# Nanobody substitutions against a bacterial Fido domain-containing protein

Target, a bacterial Fido domain-containing protein: MSPKFLSLDDILFIHGEEIITAGGEPNIRDMEGIKACIESPKTTFDGVYLLDLYGMAAAYVSCFVFRHPFIDGNKRTALASCLTFLYLNGFEVNEEHEEELADLVVDLVTKKIDTDFLSDFLRTRSSPIS

Starting nanobody, numbered sequentially along the chain: QVQLVETGGGLVQAGGSLRLSCAASGSIFIVAFMGWFRQAPGKEREFVATILRSNGNTYYADSVKGRFTISRDNGKNMVYLQMHSLKPEDTAIYYCAAGIGGEVDDEEYYDYWGQGTQVTVSS

The two are predicted to dock like this:
Amino acid sequence: MSPKFLSLDDILFIHGEEIITAGGEPNIRDMEGIKACIESPKTTFDGVYLLDLYGMAAAYVSCFVFRHPFIDGNKRTALASCLTFLYLNGFEVNEEHEEELADLVVDLVTKKIDTDFLSDFLRTRSSPIS
Amino acid sequence: QVQLVETGGGLVQAGGSLRLSCAASGSIFIVAFMGWFRQAPGKEREFVATILRSNGNTYYADSVKGRFTISRDNGKNMVYLQMHSLKPEDTAIYYCAAGIGGEVDDEEYYDYWGQGTQVTVSS
């Protein structure tokens, strides 16, 4: 089954909700950057996706945290987008690991880990939705 | 932003070998893949090879498969194109390029480009 990707509208909704909940400037710094982040998980060759679902989820995080297309809420949007993407595709990160995942997003920003590490974390700590 | 600088181009005889290097600097962590394109005189620029940043997997155009090898350093800031069994038809300007997502063999998805380095293969 083909992955269900986040649309521009999905991303803007997720960001808006994070700003409403936790505050910050709602303005977009770089709309083209958001559009690029929508494409980041869809890396293909000969029409075949090159990342698995967990690599795709990690690609959303990396793009938002490093391209920084929003004024505020980039980390929060990255985390929420990752979780929403996995959920749309039938998986969820186990609840006991959600705090650790939020910490890993910070560690990615500070370059203590890379995208591949995050992908592996997601792969090993996610479960099918019952 | 990402800056890319190629080195290693030159003149080589058919059957010879050459190694191109690409140094990336700036916001390199936004890059999903780095690769090489080439443009021969009078022809459109074409895909050569690419390597994914996340896992190091590599992908090649059919015309170079088995003769060229793309690789990277441990820091993932340097990308190399090792070329063997060079043919006169490999003569081109070789461009290092980097993209943040999409089709890895489509230049439209590469946002950052080097200035290019000339490779000339004489018969």

All structures and binding effects here are computed predictions, not measurements.

## CDR3 and the target loop around Thr44

If the p.Gly102Asn mutant were made, would it be predicted to lose grip on the target? No, its modelled grip stays about the same, and the starting design remains the reference. Gly102, in the binder's CDR3, forms a backbone-to-backbone hydrogen bond with target Thr44. Asparagine keeps it, adds a similar bond to target Lys42 and hydrogen-bonds to target Glu39. Extra bonds may bring little when polar groups must give up water to form them.

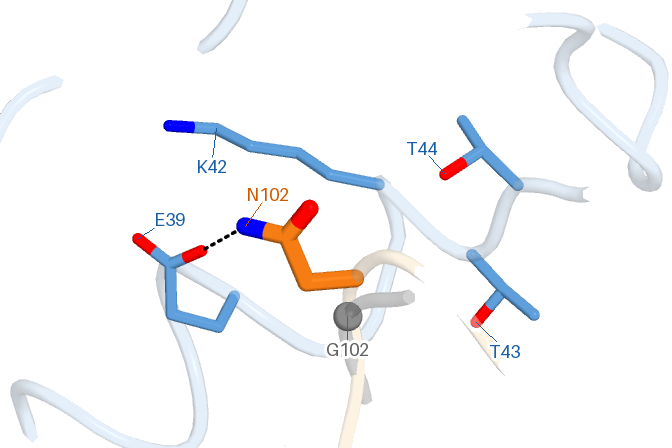
The p.Gly102Asn substitution beside target Glu39, Lys42 and Thr44, with the old side chain in gray, the new in orange and target residues in blue. The close-ups each come from a single predicted structure, whose polar contacts are dashed; the text goes by what most predictions agree on, which may be fewer bonds.

Is the binder with p.Phe29Ser/p.Glu103Phe predicted to be weaker or stronger? Much weaker, so the pair is dropped. In the reference, CDR1's Phe29 rests against target Phe66 and Lys111, while CDR3's Glu103 hydrogen-bonds to target Thr44 and the backbone of Asp46. The mutant cannot be placed reliably on the target, so its contacts are unknown and neither substitution can be singled out.

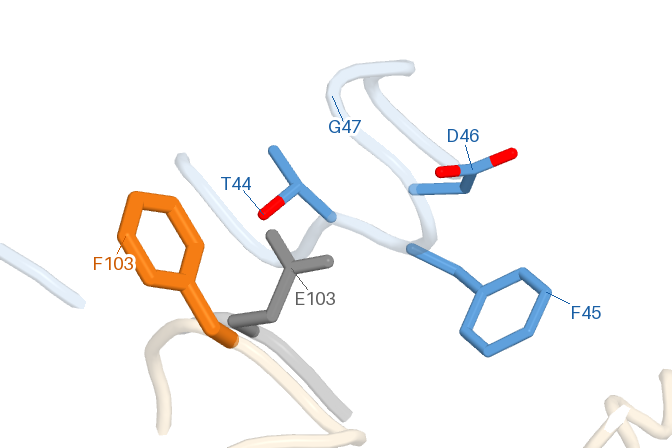
The p.Glu103Phe substitution beside target Thr44, Phe45, Asp46 and Gly47.

What is the computed verdict on p.Gly102Phe? Strongly detrimental, and the reference stands. No trustworthy bound arrangement emerges. Since asparagine is tolerated here, glycine itself is not required. More likely, a rigid, nonpolar ring fits poorly beside target Glu39 and the backbone around Thr44.

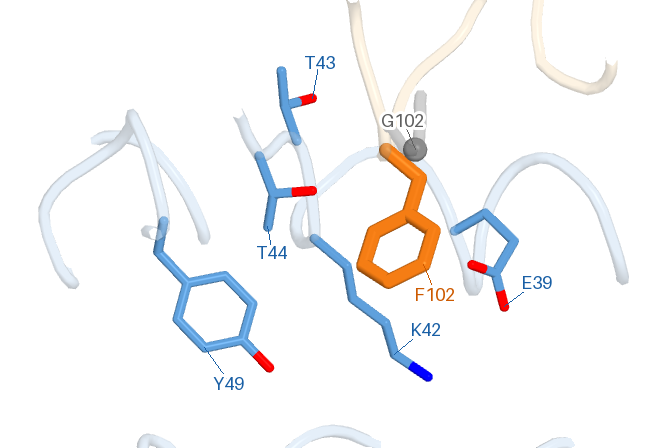
The p.Gly102Phe mutant laid onto the earlier design's pose, near target Glu39, Lys42, Thr44 and Tyr49.

Is the p.Asp105Ser mutant predicted to hold onto the target as well as before? Yes, and far better, so it becomes the reference. CDR3's Asp105 lies against target Phe45, but also puts a negative charge close to target Asp46. Serine keeps the Phe45 contact and carries no charge. The gain probably comes from relieving that repulsion, and it arrives even though binder Glu103 stops packing against Thr44.

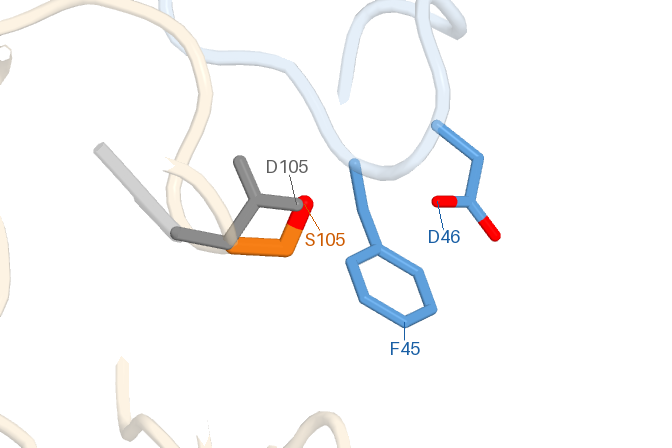
The p.Asp105Ser substitution beside target Phe45 and Asp46.

Does p.Gly102Gln favour or disfavour predicted binding? It does neither, and is not kept. Glutamine preserves the backbone bond to target Thr44, and both touches and hydrogen-bonds to target Glu39. Position 102 thus appears to accept polar amides, unlike phenylalanine, without profiting from them.

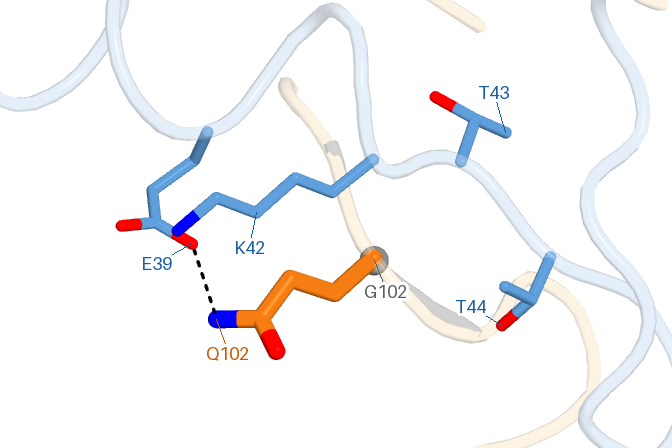
The p.Gly102Gln substitution beside target Glu39 and Thr44.

## The CDR loops along the target's helices and neighbouring loops

How does predicted affinity change with p.Ser54Met/p.Ile100Val? It rises, and this mutant becomes the reference. In CDR2, Ser54 contacts only target Thr115. Methionine, long and flexible, also reaches target Leu51, Gly55, Ala59 and Asp116, a largely helical and partly hydrophobic patch. In CDR3, Ile100 sits against target Ala36, whereas the shorter valine only grazes it and nearby residues. Methionine's wider packing is the plausible source of the gain, but the substitutions are not tested separately.

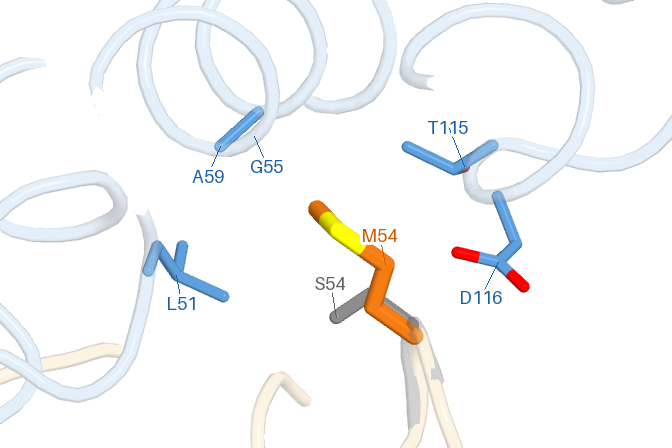
The p.Ser54Met substitution among target Leu51, Gly55, Ala59, Thr115 and Asp116.

Would the p.Phe29Asp mutant be expected to lose grip on the target? No, its predicted grip tightens, making it the new reference. Phe29 leans on target Phe66 and Lys111. Aspartate still touches Phe66 and forms a salt bridge with Lys111, which suggests that an opposite charge suits this lysine better than a ring does. A salt bridge from binder framework Lys76 to target Asp114, seen in the starting design, also reappears.

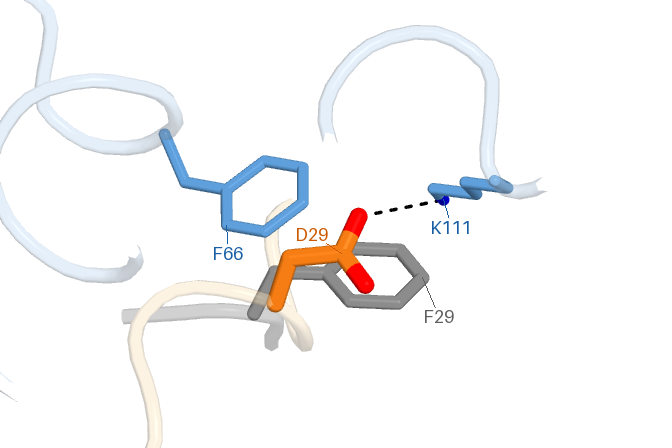
The p.Phe29Asp substitution beside target Phe66 and Lys111.

Weaker or stronger in the prediction: the binder with p.Leu52Thr/p.Val104Ala? Far weaker, so neither substitution is kept. CDR2's Leu52 packs against target Leu50, and CDR3's Val104 against both Phe45 and Leu50. Threonine scarcely reaches Leu50, and alanine retains only the backbone bond to target Thr44. New hydrogen bonds, from binder Asn55 to target Asp116 and binder Ser105 to target Asp46, do not compensate. The loss probably reflects thinner hydrophobic packing, though each substitution's share is unknown.

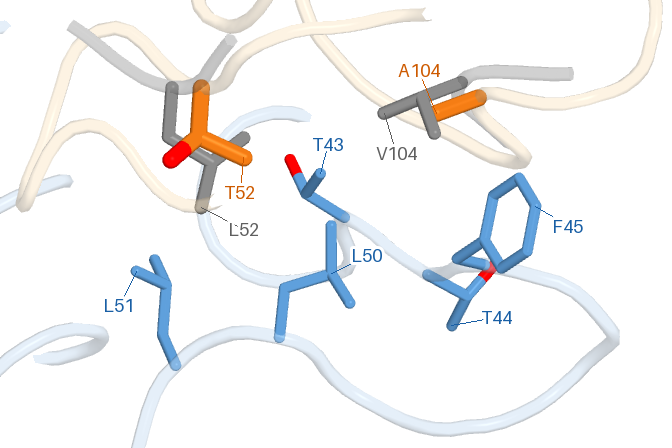
The p.Leu52Thr/p.Val104Ala substitutions beside target Thr44, Phe45 and Leu50.

What verdict does the prediction give on p.Ile30Trp? Neutral, leaving the reference unchanged. In CDR1, tryptophan lies against the same helical target residues as isoleucine, Phe66 and Arg67. Elsewhere, binder Val100 settles against target Ala36, while the salt bridge from binder Lys76 to target Asp114 disappears. The site seems to have room for a large ring but no need of one.

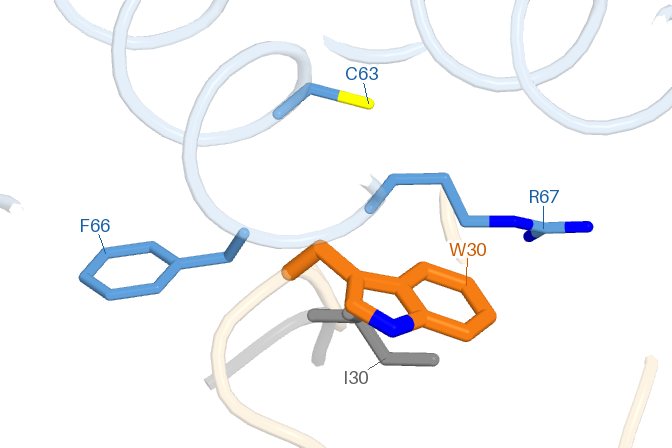
The p.Ile30Trp substitution near target Cys63, Phe66 and Arg67.

Does the p.Asp29Asn/p.Gly101Leu mutant, as modelled, still hold on as well as the reference? No, it holds on far less well and is discarded. Asparagine keeps the contact with target Phe66 but, being uncharged, loses the salt bridge to Lys111. In CDR3, Gly101 only brushes target Glu39, Ser40 and Thr43, whereas leucine presses a nonpolar side chain against the charged Glu39. Either change could be costly, and this mutant cannot separate them.

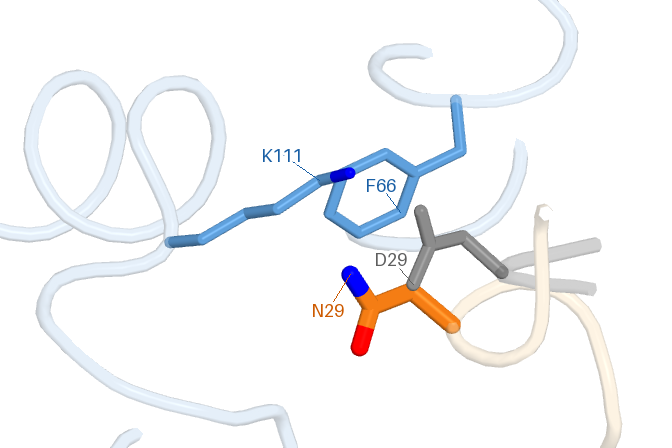
The p.Asp29Asn substitution beside target Phe66 and Lys111.

## Polar and hydrophobic contacts around Phe45, Phe66 and Thr115

Is p.Glu103Asp predicted to favour or disfavour binding? Neither, so glutamate stays. In the current reference, Glu103 hydrogen-bonds to target Thr44 and the backbone of Asp46 and Gly47, and rests against Phe45. It also sits near the like charge of Asp46. The shorter aspartate loses these interactions and is left just skimming Thr44. Reduced repulsion may offset the lost bonds, or those bonds may contribute little.

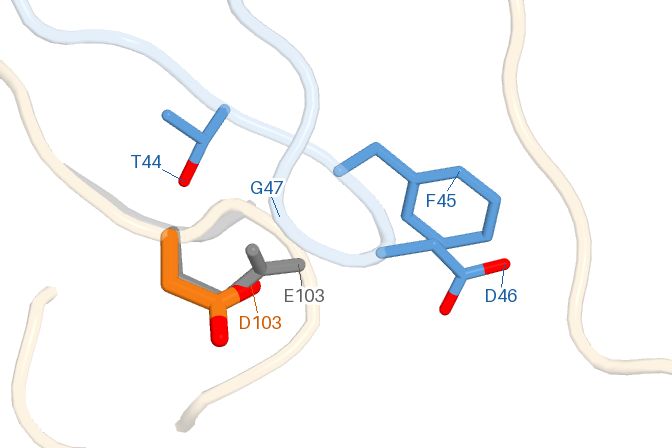
The p.Glu103Asp substitution beside target Thr44, Phe45, Asp46 and Gly47.

What change in predicted affinity results from p.Tyr59Glu/p.Ser105Arg? It falls, and the pair is not carried forward. Arginine at 105 keeps serine's contact with target Phe45 and adds a salt bridge to Asp46. Glutamate still touches target Phe45 and Leu50, as CDR2's Tyr59 does, but places a charge on that hydrophobic surface. The salt bridge between binder Lys76 and target Asp114 is also lost. Replacing the tyrosine ring may cost more than the new charge pair returns, although arginine's own effect is unknown.

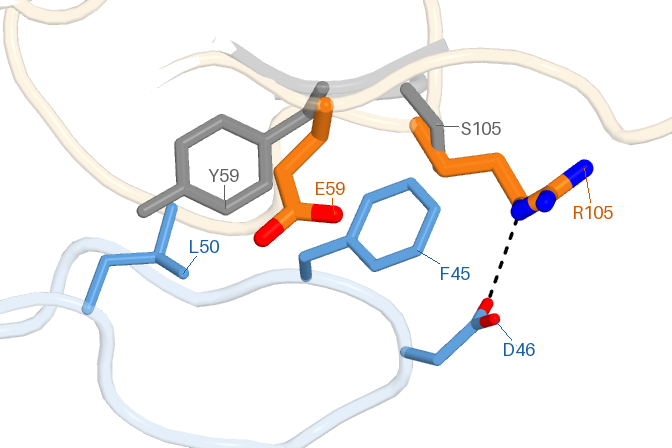
The p.Tyr59Glu/p.Ser105Arg substitutions beside target Phe45, Asp46 and Leu50.

If the p.Asp29Thr/p.Ile30Thr mutant were made, would its predicted grip slip? Yes, it loosens in the model, so the reference is retained. Thr29 touches target Phe66 but offers no salt bridge to Lys111. Thr30 keeps isoleucine's contact with target Arg67 and gains a backbone hydrogen bond there, yet loses Phe66. Both the missing charge and the reduced packing could contribute.

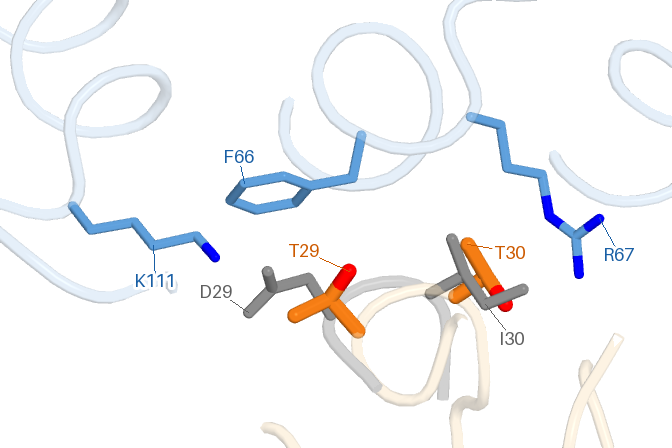
The p.Asp29Thr/p.Ile30Thr substitutions beside target Phe66, Arg67 and Lys111.

Is a binder carrying p.Met54Arg/p.Val104Arg expected to be weaker or stronger? Much weaker in the prediction, and it is set aside. Met54 covers the patch around target Leu51 and Ala59, and Val104 nestles against target Phe45 and Leu50. The mutant has no dependable modelled position on the target. Long, charged side chains probably suit these nonpolar contacts poorly, but either arginine alone might account for the result.

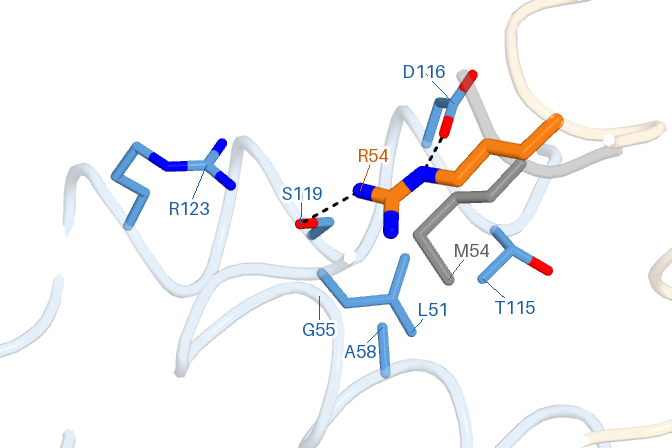
The p.Met54Arg substitution near target Leu51, Gly55, Thr115, Asp116 and Arg123.

And the computed verdict on p.Glu103Tyr? Strongly detrimental, so Glu103 remains. Tyrosine lies against target Thr44 but loses glutamate's hydrogen bonds and its contact with Phe45. Aspartate gives those up without penalty, so lost contacts alone do not explain the drop. An aromatic ring may be too bulky here, or the acidic group may matter in another way. Both readings fit the earlier double mutant containing p.Glu103Phe.

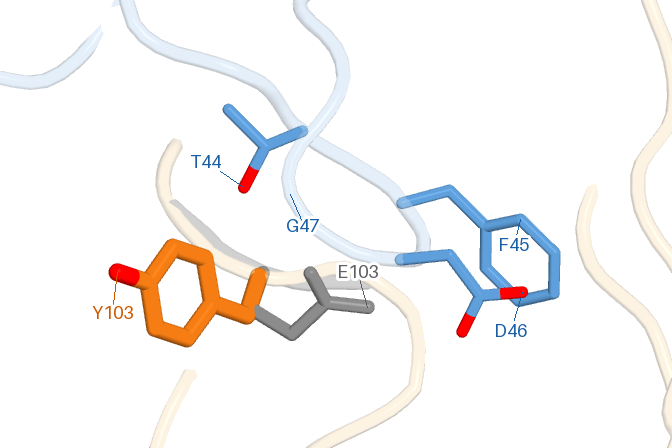
The p.Glu103Tyr substitution beside target Thr44, Phe45, Asp46 and Gly47.

## The whole interface

The best design overall carries p.Phe29Asp/p.Ser54Met/p.Ile100Val/p.Asp105Ser. It is predicted to bind far better than the starting nanobody, with a confidently modelled interface.

Final sequence: QVQLVETGGGLVQAGGSLRLSCAASGSIDIVAFMGWFRQAPGKEREFVATILRMNGNTYYADSVKGRFTISRDNGKNMVYLQMHSLKPEDTAIYYCAAGVGGEVSDEEYYDYWGQGTQVTVSS

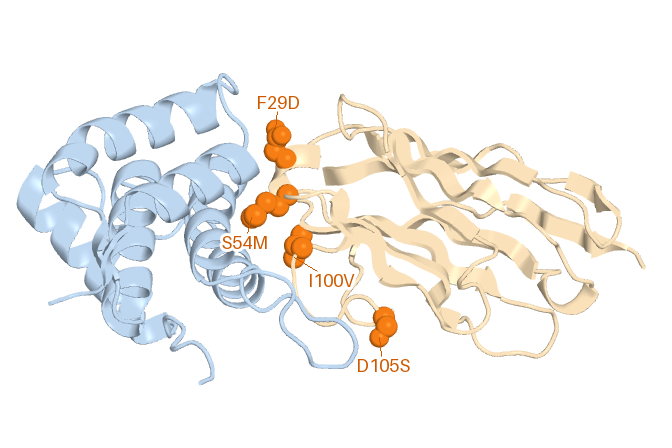
The final complex, with the target in pale blue, the binder in pale orange and side chains that differ from the start as orange spheres.

The predictions favour hydrophobic cover for target Phe45 and Leu50, supplied by binder Phe47, Leu52, Tyr59 and Val104. Binder Phe33 meets target Thr43, and the backbone at binder positions 102 and 104 pairs with target Thr44. Near target Asp46, small, neutral serine is strongly preferred to aspartate at binder position 105.

Further out, the predictions favour aspartate at binder position 29, opposite target Lys111, and isoleucine or tryptophan at 30, against target Phe66 and Arg67. Methionine at 54, tested together with Val100, appears to suit the patch around target Leu51 and Ala59. Binder position 102 accepts glycine or a polar amide, and 103 accepts either acid.

The clearest things to avoid are phenylalanine at binder position 102, tyrosine at 103 and a return to aspartate at 105. Evidence from double mutants also argues against shrinking or charging the hydrophobic contacts, and against removing the charge at 29. Extra hydrogen bonds or salt bridges do not by themselves ensure better predicted binding.